The target was a HalOD1 output domain-containing protein from Haloarculaceae.

Target sequence: MADEGTVTHAVVSAVARAEGVDPTDVEPPLSESVDTEALERLFRDTRGHVTFEYKEYVVTVSSDGDVALEPLVT

Starting antibody Fv, numbered sequentially along each chain: VH: QVQLVQSGAEVKKPGASVKVSCKASGYTSIFSYIHWVRQAPGQGLEWMGWISLFRGITNYTQMFQGRVTMTRDTSISTAYMEVSRLRSDDTAVYYCARQPSIFFFPFDLQVWGKGTTVTVSS VL: QSALTQPPSASGSPGQSVTISCTGTSSDVGGFDSVSWYQQHPGKAPKLMIYEVSKRPSGVPDRFSGSKSGNTASLTVSGLQAEDEADYYCSSGARNFTLVFGGGTKLTVL

The two are predicted to dock like this:
């Protein structure tokens, strides 16, 4: 079985909370908006954060595992 | 560990503006969100909005759109909330609050400032 | 816009249990697992007692419990003590990353 990465799970879980749904019901999959394998490898032994768009959100993920969601429009 | 220190009480006349500060002391994540909540004398809590410290993005309750401005200065870990065109019914204690959770939503406001009393009278 | 509906007051004797209700809509309480409960003593800032419907922050005793059914959330305080006398507010997340509070309930310990 394929494992879901810790960053991918954190992002999908944050979106599920924002939408009031189960993580398995979040659509479309995160992989349609960002290369999830690259996202999981991005930090390795480095520090930083990356910001990208997913659904109606602006998503920021840090090397510390923090996930922030903000509305895509202001 | 984290504390929110708010500016002192303010007395204003109707039509003026007030700007309240909220300084975070201790460790602060770049993903911190500061919420502003007010409480009129003898009344309940009323959510006004939030600001993201990282991006400066704001979200205001509909009742305050056009009258409230939230800003921040990340160099001193401080958020600001300004209410313009003050009315007597804006008299309240204004709280800042933040969540220590790394998840943005749902909002669990665990850390609160002590409040800033704003009195609007002629 | 609309506050969540709480009873204006509740009371109980020391050692009893009291339940405070918080009623919203499918757009807030019913639509999200985001109900929180805050305790506020006179002159003090609110203190978070329950989050995500039923979770307790560290340091909050287990005699405080939360639940929800449909559009109504409940805070139950068992084993009432004098220090539980305070105002209690529920809150819920809502669409568009907003938050709404209930009107508050004054709990008296007789």
């Amino acid at each position: 079985m394929a494992d879901e990465g810790t960053v991918t799970h954190a992002v999908v879980s944050a979106v599920a909370r924002a939408e009031g749904v189960d993580p398995t019901d979040v659509e479309p999959p995160l992989s349609e908006s960002v290369d999830t394998e690259a996202l999981e490898r991005l930090f390795r032994d480095t520090r930083g954060h990356v910001t990208f768009e997913y659904k109606e959100y602006v998503v920021t993920v840090s090397s510390d595992g923090d996930v922030a969601l903000e509305p895509l429009v202001t | 560990q984290v504390q929110l220190v708010q500016s002192g009480a303010e007395v204003k006349k109707p039509g003026a503006s007030v700007k309240v500060s909220c300084k975070a002391s201790g460790y602060t994540s770049i993903f911190s969100y500061i919420h502003w909540v007010r409480q009129a004398p003898g009344q309940g809590l009323e959510w006004m909005g939030w600001i993201s410290l990282f991006r400066g993005i704001t979200n205001y309750t509909q009742m305050f759109q056009g009258r409230v401005t939230m800003t921040r200065d990340t160099s001193i870990s401080t958020a600001y909330m300004e209410v313009s065109r003050l009315r007597s019914d804006d008299t309240a204690v204004y709280y800042c609050a933040r969540q220590p959770s790394i998840f943005f939503f749902p909002f669990d406001l665990q850390v609160w400032g002590k409040g800033t009393t704003v009195t609007v009278s002629s | 816009q609309s506050a969540l509906t709480q009873p204006p007051s509740a009371s109980g004797s020391p050692g009893q249990s009291v339940t405070i209700s918080c009623t919203g809509t499918s757009s807030d309480v019913g639509g999200f697992d985001s109900v929180s409960w805050y305790q506020q003593h006179p002159g003090k800032a609110p203190k978070l007692m329950i989050y995500e419907v039923s979770k307790r922050p560290s340091g909050v005793p287990d005699r405080f419990s939360g639940s929800k059914s449909g559009n109504t959330a409940s805070l139950t305080v068992s084993g009432l003590q004098a220090e539980d006398e305070a105002d209690y507010y529920c809150s819920s997340g809502a669409r568009n990353f907003t938050l709404v509070f209930g009107g508050g309930t004054k709990l008296t310990v007789l």

Every structure and binding outcome described here was computed rather than measured.

The first step changed heavy Trp50 to Leu and light Phe97 to Gln, and the predicted interaction with the target was weakened. Both rings had rested against target Pro71, and light Phe97 had also met target Tyr57. The variant could not be placed reliably on the target. Loss of aromatic packing around the proline was a plausible cause, and the starting design remained the baseline.

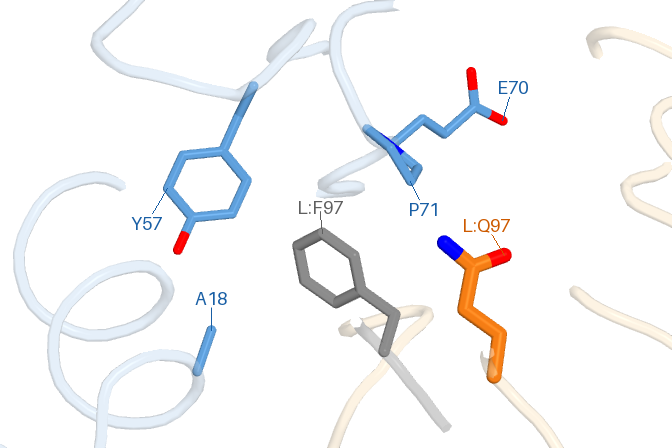
Light Phe97 to Gln, with the old side chain in gray, the new one in orange, and target Ala18, Tyr57, Glu70 and Pro71 in blue. Only one of the repeated predictions is pictured each time, with dashes for its possible hydrogen bonds; the description keeps to bonds found in a majority of the models.

Under heavy Ser29 to Arg, the computed affinity hardly moved. A hydrogen bond to target Asp66 became a salt bridge, and heavy Phe31 gained contact with target Val67, while heavy Tyr33 lost its hydrogen bond to the backbone of target Leu69. The new charge pair brought no evident net benefit, and the mutation was not kept.

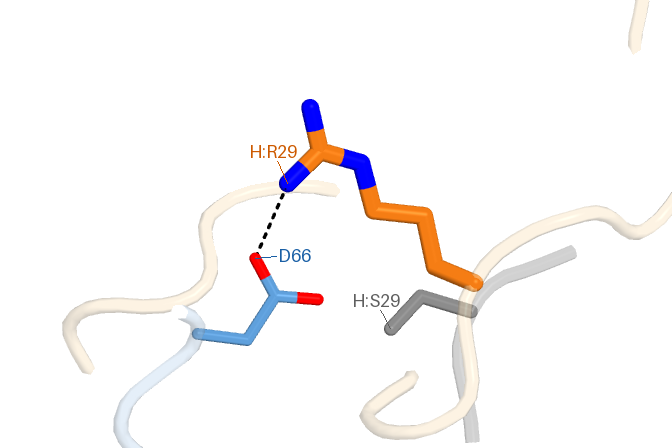
Heavy Ser29 to Arg, beside target Asp66.

In models of the complex, the light Glu52 to Leu variant bound less favorably than the baseline. The glutamate had only grazed target Arg17, yet without it no dependable binding geometry emerged. Opposite charges attract even without close packing, which may explain why a neutral leucine could not substitute. Glutamate was retained.

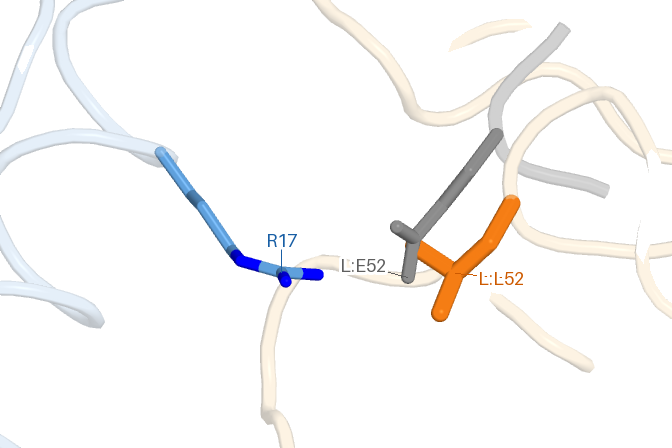
Light Glu52 to Leu, beside target Arg17.

The next step combined heavy Phe104 to Trp with heavy Phe105 to Val, and the variant was predicted to bind about as strongly as the baseline. Heavy position 104 exchanged packing against target Leu69 for a main-chain hydrogen bond with target Val67. The smaller valine still reached target Arg17 but no longer Ala18. Light Phe97 picked up target Leu69, while heavy Phe103 lost target Ala14. These gains and losses apparently balanced, and neither mutation was adopted.

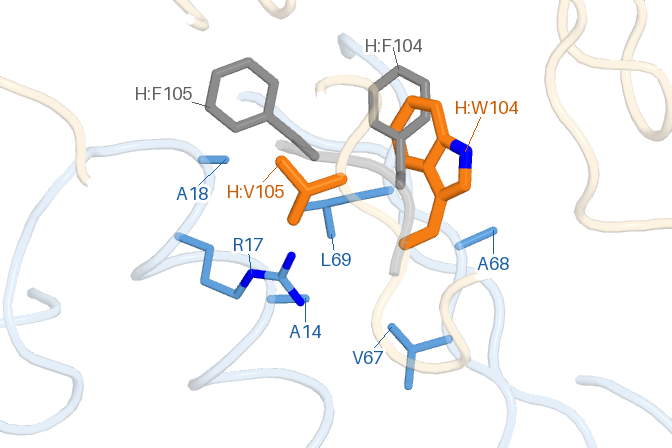
Heavy Phe104 to Trp and Phe105 to Val, with target Ala14, Arg17, Ala18, Val67 and Leu69.

Heavy Ile57 to Leu strengthened predicted binding. Isoleucine had made only marginal contact with target Glu70, whereas leucine lay against target Pro71 and Thr74. Heavy Trp50 now also reached target Thr74, and heavy Arg55 gained hydrogen bonds to the backbone of target Pro71 and Leu72. Leucine is the same size as isoleucine but branches farther from the backbone, a shape that seemed to let the target's terminal loop settle against CDR-H2. This variant became the baseline.

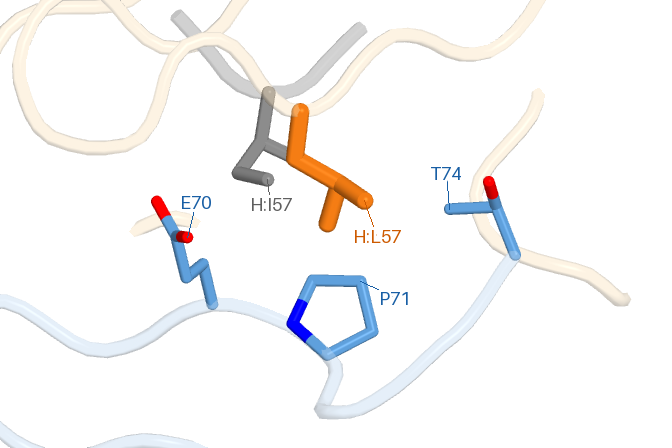
Heavy Ile57 to Leu, with target Glu70, Pro71 and Thr74.

In the variant carrying heavy Leu57 to Phe and light Phe32 to Pro, the modelled interaction was weakened. The new phenylalanine met target Glu70 and Pro71, but neither it nor heavy Trp50 held target Thr74, and heavy Arg55 lost its bonds to the target backbone. The proline contacted target Gly20, and heavy Phe31 gained target Asp66. The bulkier ring may have unsettled the terminal loop, although the proline could have contributed to the decline. Both mutations were discarded.

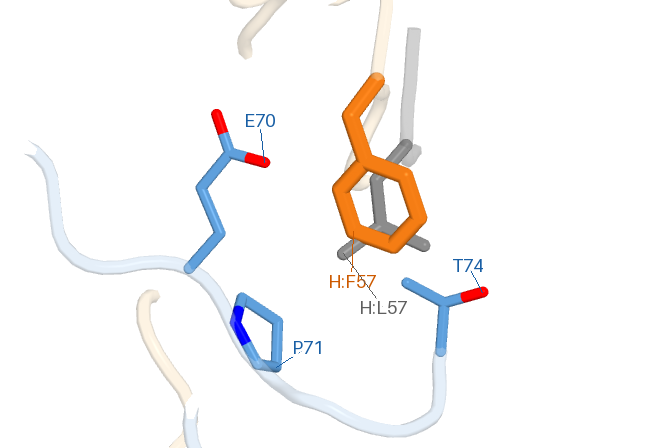
Heavy Leu57 to Phe, with target Glu70, Pro71 and Thr74.

Under heavy Tyr33 to Phe together with heavy Gln110 to Glu, the predicted affinity rose. Removing the tyrosine hydroxyl eliminated hydrogen bonds to target Glu70 and the Leu69 backbone, while the ring stayed against that glutamate. Heavy position 110 had no persistent target contact before or after. An interfacial hydroxyl does not always repay the cost of shedding water, and the added charge might have acted at a distance, but the contacts did not establish either explanation. Both mutations entered the baseline.

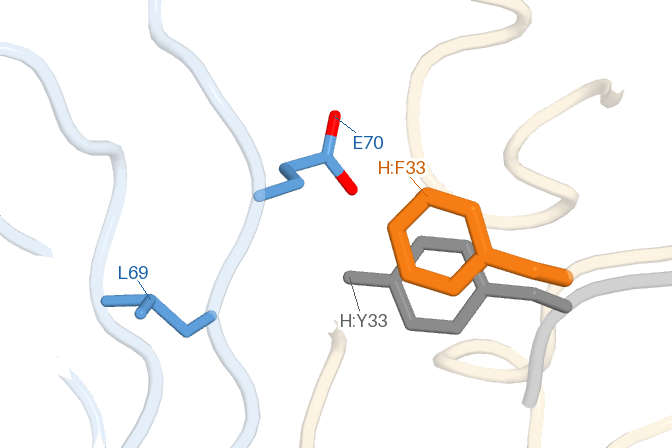
Heavy Tyr33 to Phe, with target Leu69 and Glu70.

With heavy Phe54 to Tyr and heavy Arg55 to Lys, the modelled complex was far less favorable than the baseline. The phenylalanine had leaned on target Thr51. The arginine had lain along target Val58 and Glu70, formed a salt bridge with the latter, and hydrogen-bonded to the backbone of target Pro71 and Leu72. The variant had no reliable placement and was dropped. Lysine preserves charge but lacks arginine's broad, flat array of hydrogen-bond donors, one possible source of the loss.

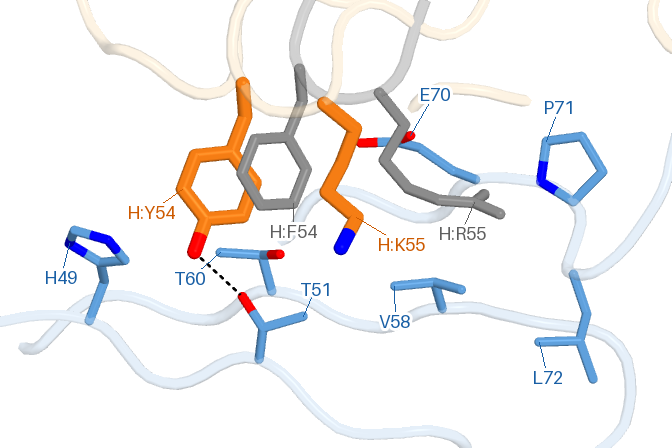
Heavy Phe54 to Tyr and Arg55 to Lys, with target Thr51, Val58, Glu70, Pro71 and Leu72.

Heavy Phe31 to Tyr was then paired with heavy Phe33 to Tyr, and the variant was expected to bind much less strongly than the baseline. Heavy Tyr31 kept the packing against target His49, Thr60 and Ala68 and added a hydrogen bond to the histidine. Heavy Tyr33 recovered its bonds to target Leu69 and Glu70. Elsewhere, heavy Leu57 gained target Glu70 and light Phe32 lost target Gly20. The extra hydrogen bonds may not have offset the cost of burying hydroxyls, and both phenylalanines stayed.

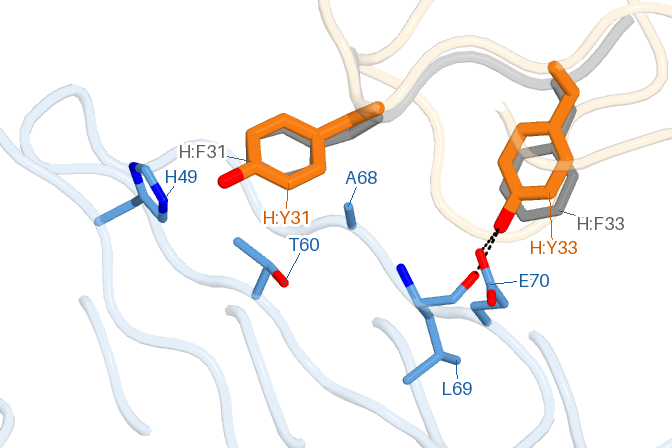
Heavy Phe31 to Tyr and Phe33 to Tyr, with target His49, Thr60, Ala68, Leu69 and Glu70.

Heavy Phe54 to Tyr with heavy Arg55 to Ala greatly weakened predicted binding. No trustworthy arrangement of the complex was found. Alanine could supply neither the charge that had paired with target Glu70 nor the reach to the target backbone, although the accompanying tyrosine again prevented a clean attribution. The baseline was unchanged.

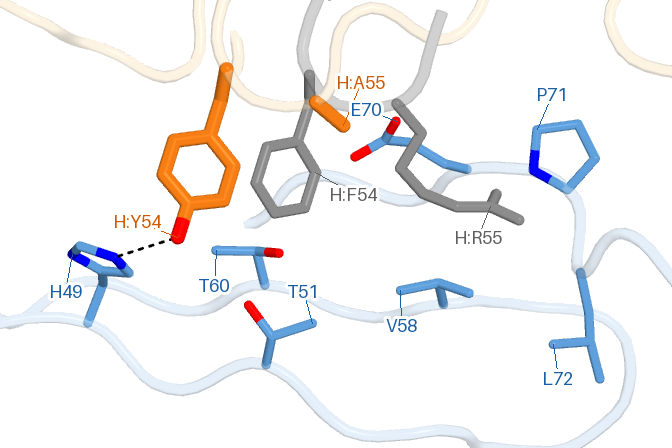
Heavy Phe54 to Tyr and Arg55 to Ala, with target Thr51, Val58, Glu70, Pro71 and Leu72.

In the variant with heavy Arg55 to Tyr and light Phe97 to Pro, the computed interaction was sharply weakened. The mutations removed both the salt-bridge partner of target Glu70 and a ring that had covered target Ala18, Tyr57 and Pro71. Either loss could have mattered, and the model was too uncertain to show new contacts. Neither mutation was carried forward.

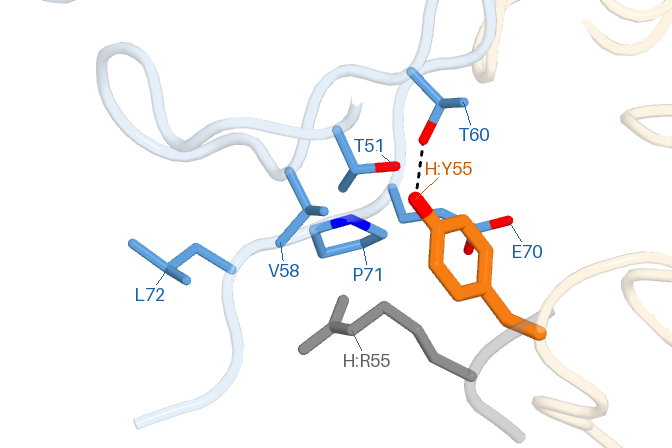
Heavy Arg55 to Tyr, with target Val58, Glu70, Pro71 and Leu72.

Under heavy Leu57 to Arg and heavy Phe105 to Leu, the predicted affinity fell steeply. The new arginine formed a salt bridge with target Glu70 and took over the bonds that heavy Arg55 had made to the backbone of target Pro71 and Leu72. The leucine's packing at heavy position 57 disappeared, and heavy Phe54 left target Thr51. Heavy Leu105 kept target Arg17 but traded Ala18 for Leu69. Competition between neighboring arginines, or loss of the ring, may have outweighed some new packing by heavy Ile30 and Phe31. The pair was rejected.

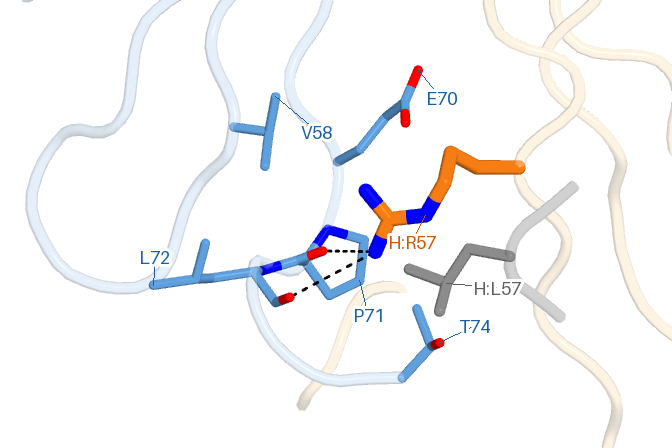
Heavy Leu57 to Arg, with target Glu70, Pro71, Leu72 and Thr74.

When heavy Phe54 to Tyr was modelled with heavy Thr58 to Asp, the variant bound less favorably than the baseline. Packing against target Thr51 gave way to a hydrogen bond. Heavy position 58 kept its backbone hydrogen bond to target Thr74, while light Glu52 lost a salt bridge with target Arg17. Once more an added hydroxyl accompanied a decline, though the aspartate might also have been responsible. The baseline stood.

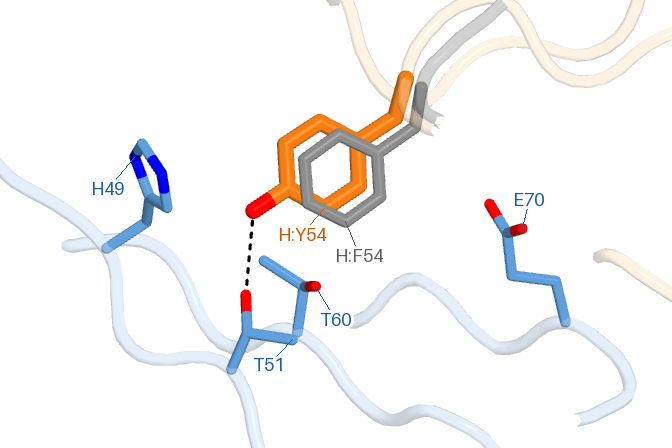
Heavy Phe54 to Tyr, with target His49, Thr51, Thr60 and Glu70.

With heavy Phe54 to Leu alone, the antibody was predicted to bind less strongly than the baseline. Leucine lost the packing against target Thr51 and only brushed target Thr60 and Glu70. Hydrophobicity alone therefore seemed insufficient, and this strand surface probably suited the reach and flat face of a ring. Phenylalanine was kept.

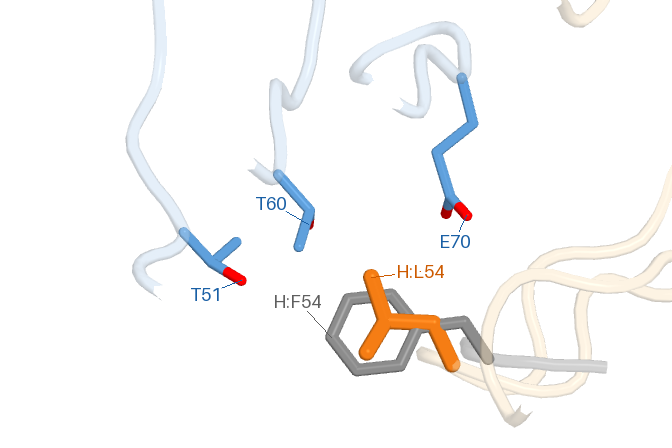
Heavy Phe54 to Leu, with target Thr51, Thr60 and Glu70.

Heavy Ile102 to Pro together with light Ala94 to Gly strengthened computed binding. The isoleucine had rested against target Asp66, whereas proline merely skimmed target Val67 and Ala68. Light position 94 made no lasting target contact in either form, so these contacts did not explain the gain. Proline restricts a backbone and glycine frees it, and either might have helped its loop adopt a suitable shape. The double variant became the baseline.

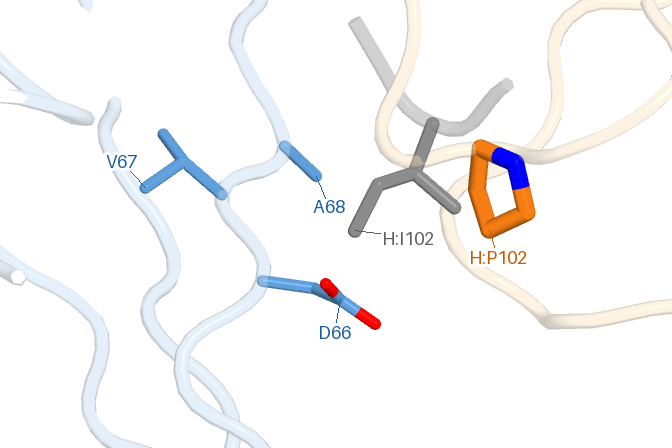
Heavy Ile102 to Pro, with target Asp66, Val67 and Ala68.

Heavy Phe54 to Leu was repeated on this new baseline, and the predicted interaction was weakened. Close packing against target Thr51 was replaced by glancing contacts with target Thr51, Thr60 and Glu70. The same result in a second background supported a preference for the ring, which was retained.

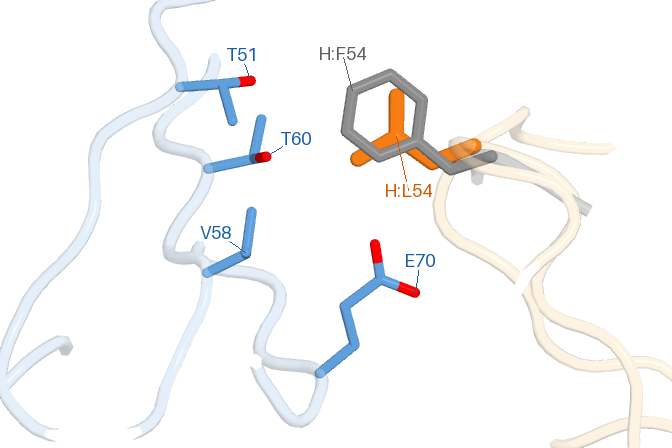
Heavy Phe54 to Leu, with target Thr51, Val58, Thr60 and Glu70.

Under heavy Arg55 to Lys alone, the expected affinity dropped far below that of the baseline. The variant could not be positioned with any certainty and was discarded. This step isolated the arginine and showed that a positive charge was not enough in the models. Its guanidinium group probably mattered because it could engage target Glu70 and the backbone of target Pro71 and Leu72 at once.

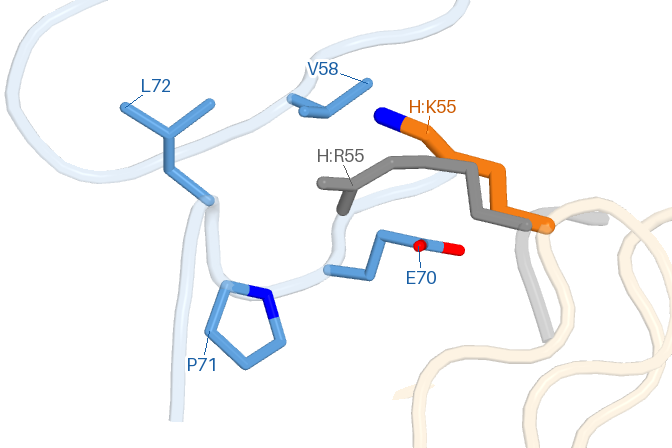
Heavy Arg55 to Lys, laid onto the earlier design's pose, with target Val58, Glu70, Pro71 and Leu72.

The best design carried heavy Tyr33 to Phe, Ile57 to Leu, Ile102 to Pro and Gln110 to Glu, together with light Ala94 to Gly. It was predicted to bind far better than the starting antibody, and its interface was modelled with confidence.

Final design: VH: QVQLVQSGAEVKKPGASVKVSCKASGYTSIFSFIHWVRQAPGQGLEWMGWISLFRGLTNYTQMFQGRVTMTRDTSISTAYMEVSRLRSDDTAVYYCARQPSPFFFPFDLEVWGKGTTVTVSS VL: QSALTQPPSASGSPGQSVTISCTGTSSDVGGFDSVSWYQQHPGKAPKLMIYEVSKRPSGVPDRFSGSKSGNTASLTVSGLQAEDEADYYCSSGGRNFTLVFGGGTKLTVL

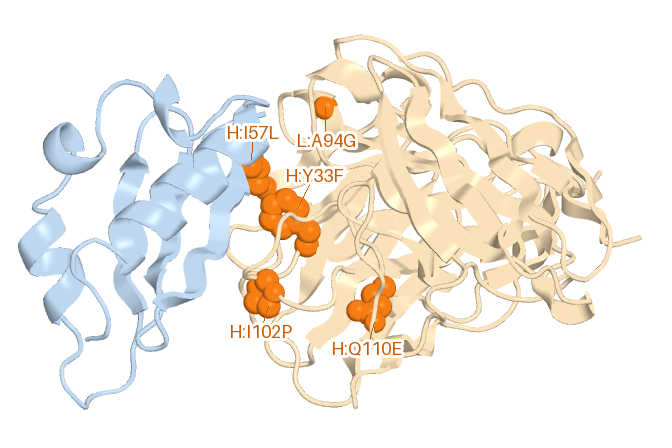
The whole final complex, with the target in pale blue, the antibody in pale orange, and side chains that differ from the start as orange spheres.

The predictions favored a binder organized around target Glu70 and the loop that follows it. Arginine at heavy position 55 tied the two together, while heavy Ser52 hydrogen-bonded to the glutamate and heavy Phe33 lay against it. Leucine at heavy position 57, the only improvement traced to a single mutation, joined heavy Trp50 against target Pro71 and Thr74, and light Phe97 added another ring at that proline.

On the target's strands, the models favored plain aromatic rings: heavy Phe31 over target His49, Thr60 and Ala68, and heavy Phe54 over target Thr51. Heavy Phe103, which was never varied, covered target Ser62 and Asp66 through Ala68. At the helix, target Arg17 was met by packing from heavy Phe105 and a negative charge from light Glu52. Heavy Pro102 and light Gly94 were favored as a pair despite little direct contact.

The predictions argued most directly against lysine at heavy position 55 and against leucine at heavy position 54 or light position 52. Paired mutations also cautioned against other replacements of heavy Arg55, tyrosine at heavy positions 31, 33 and 54, phenylalanine or arginine at heavy position 57, and removal of the rings around target Pro71. Overall, they favored close nonpolar packing around one well-placed arginine over simply adding hydrogen bonds or salt bridges.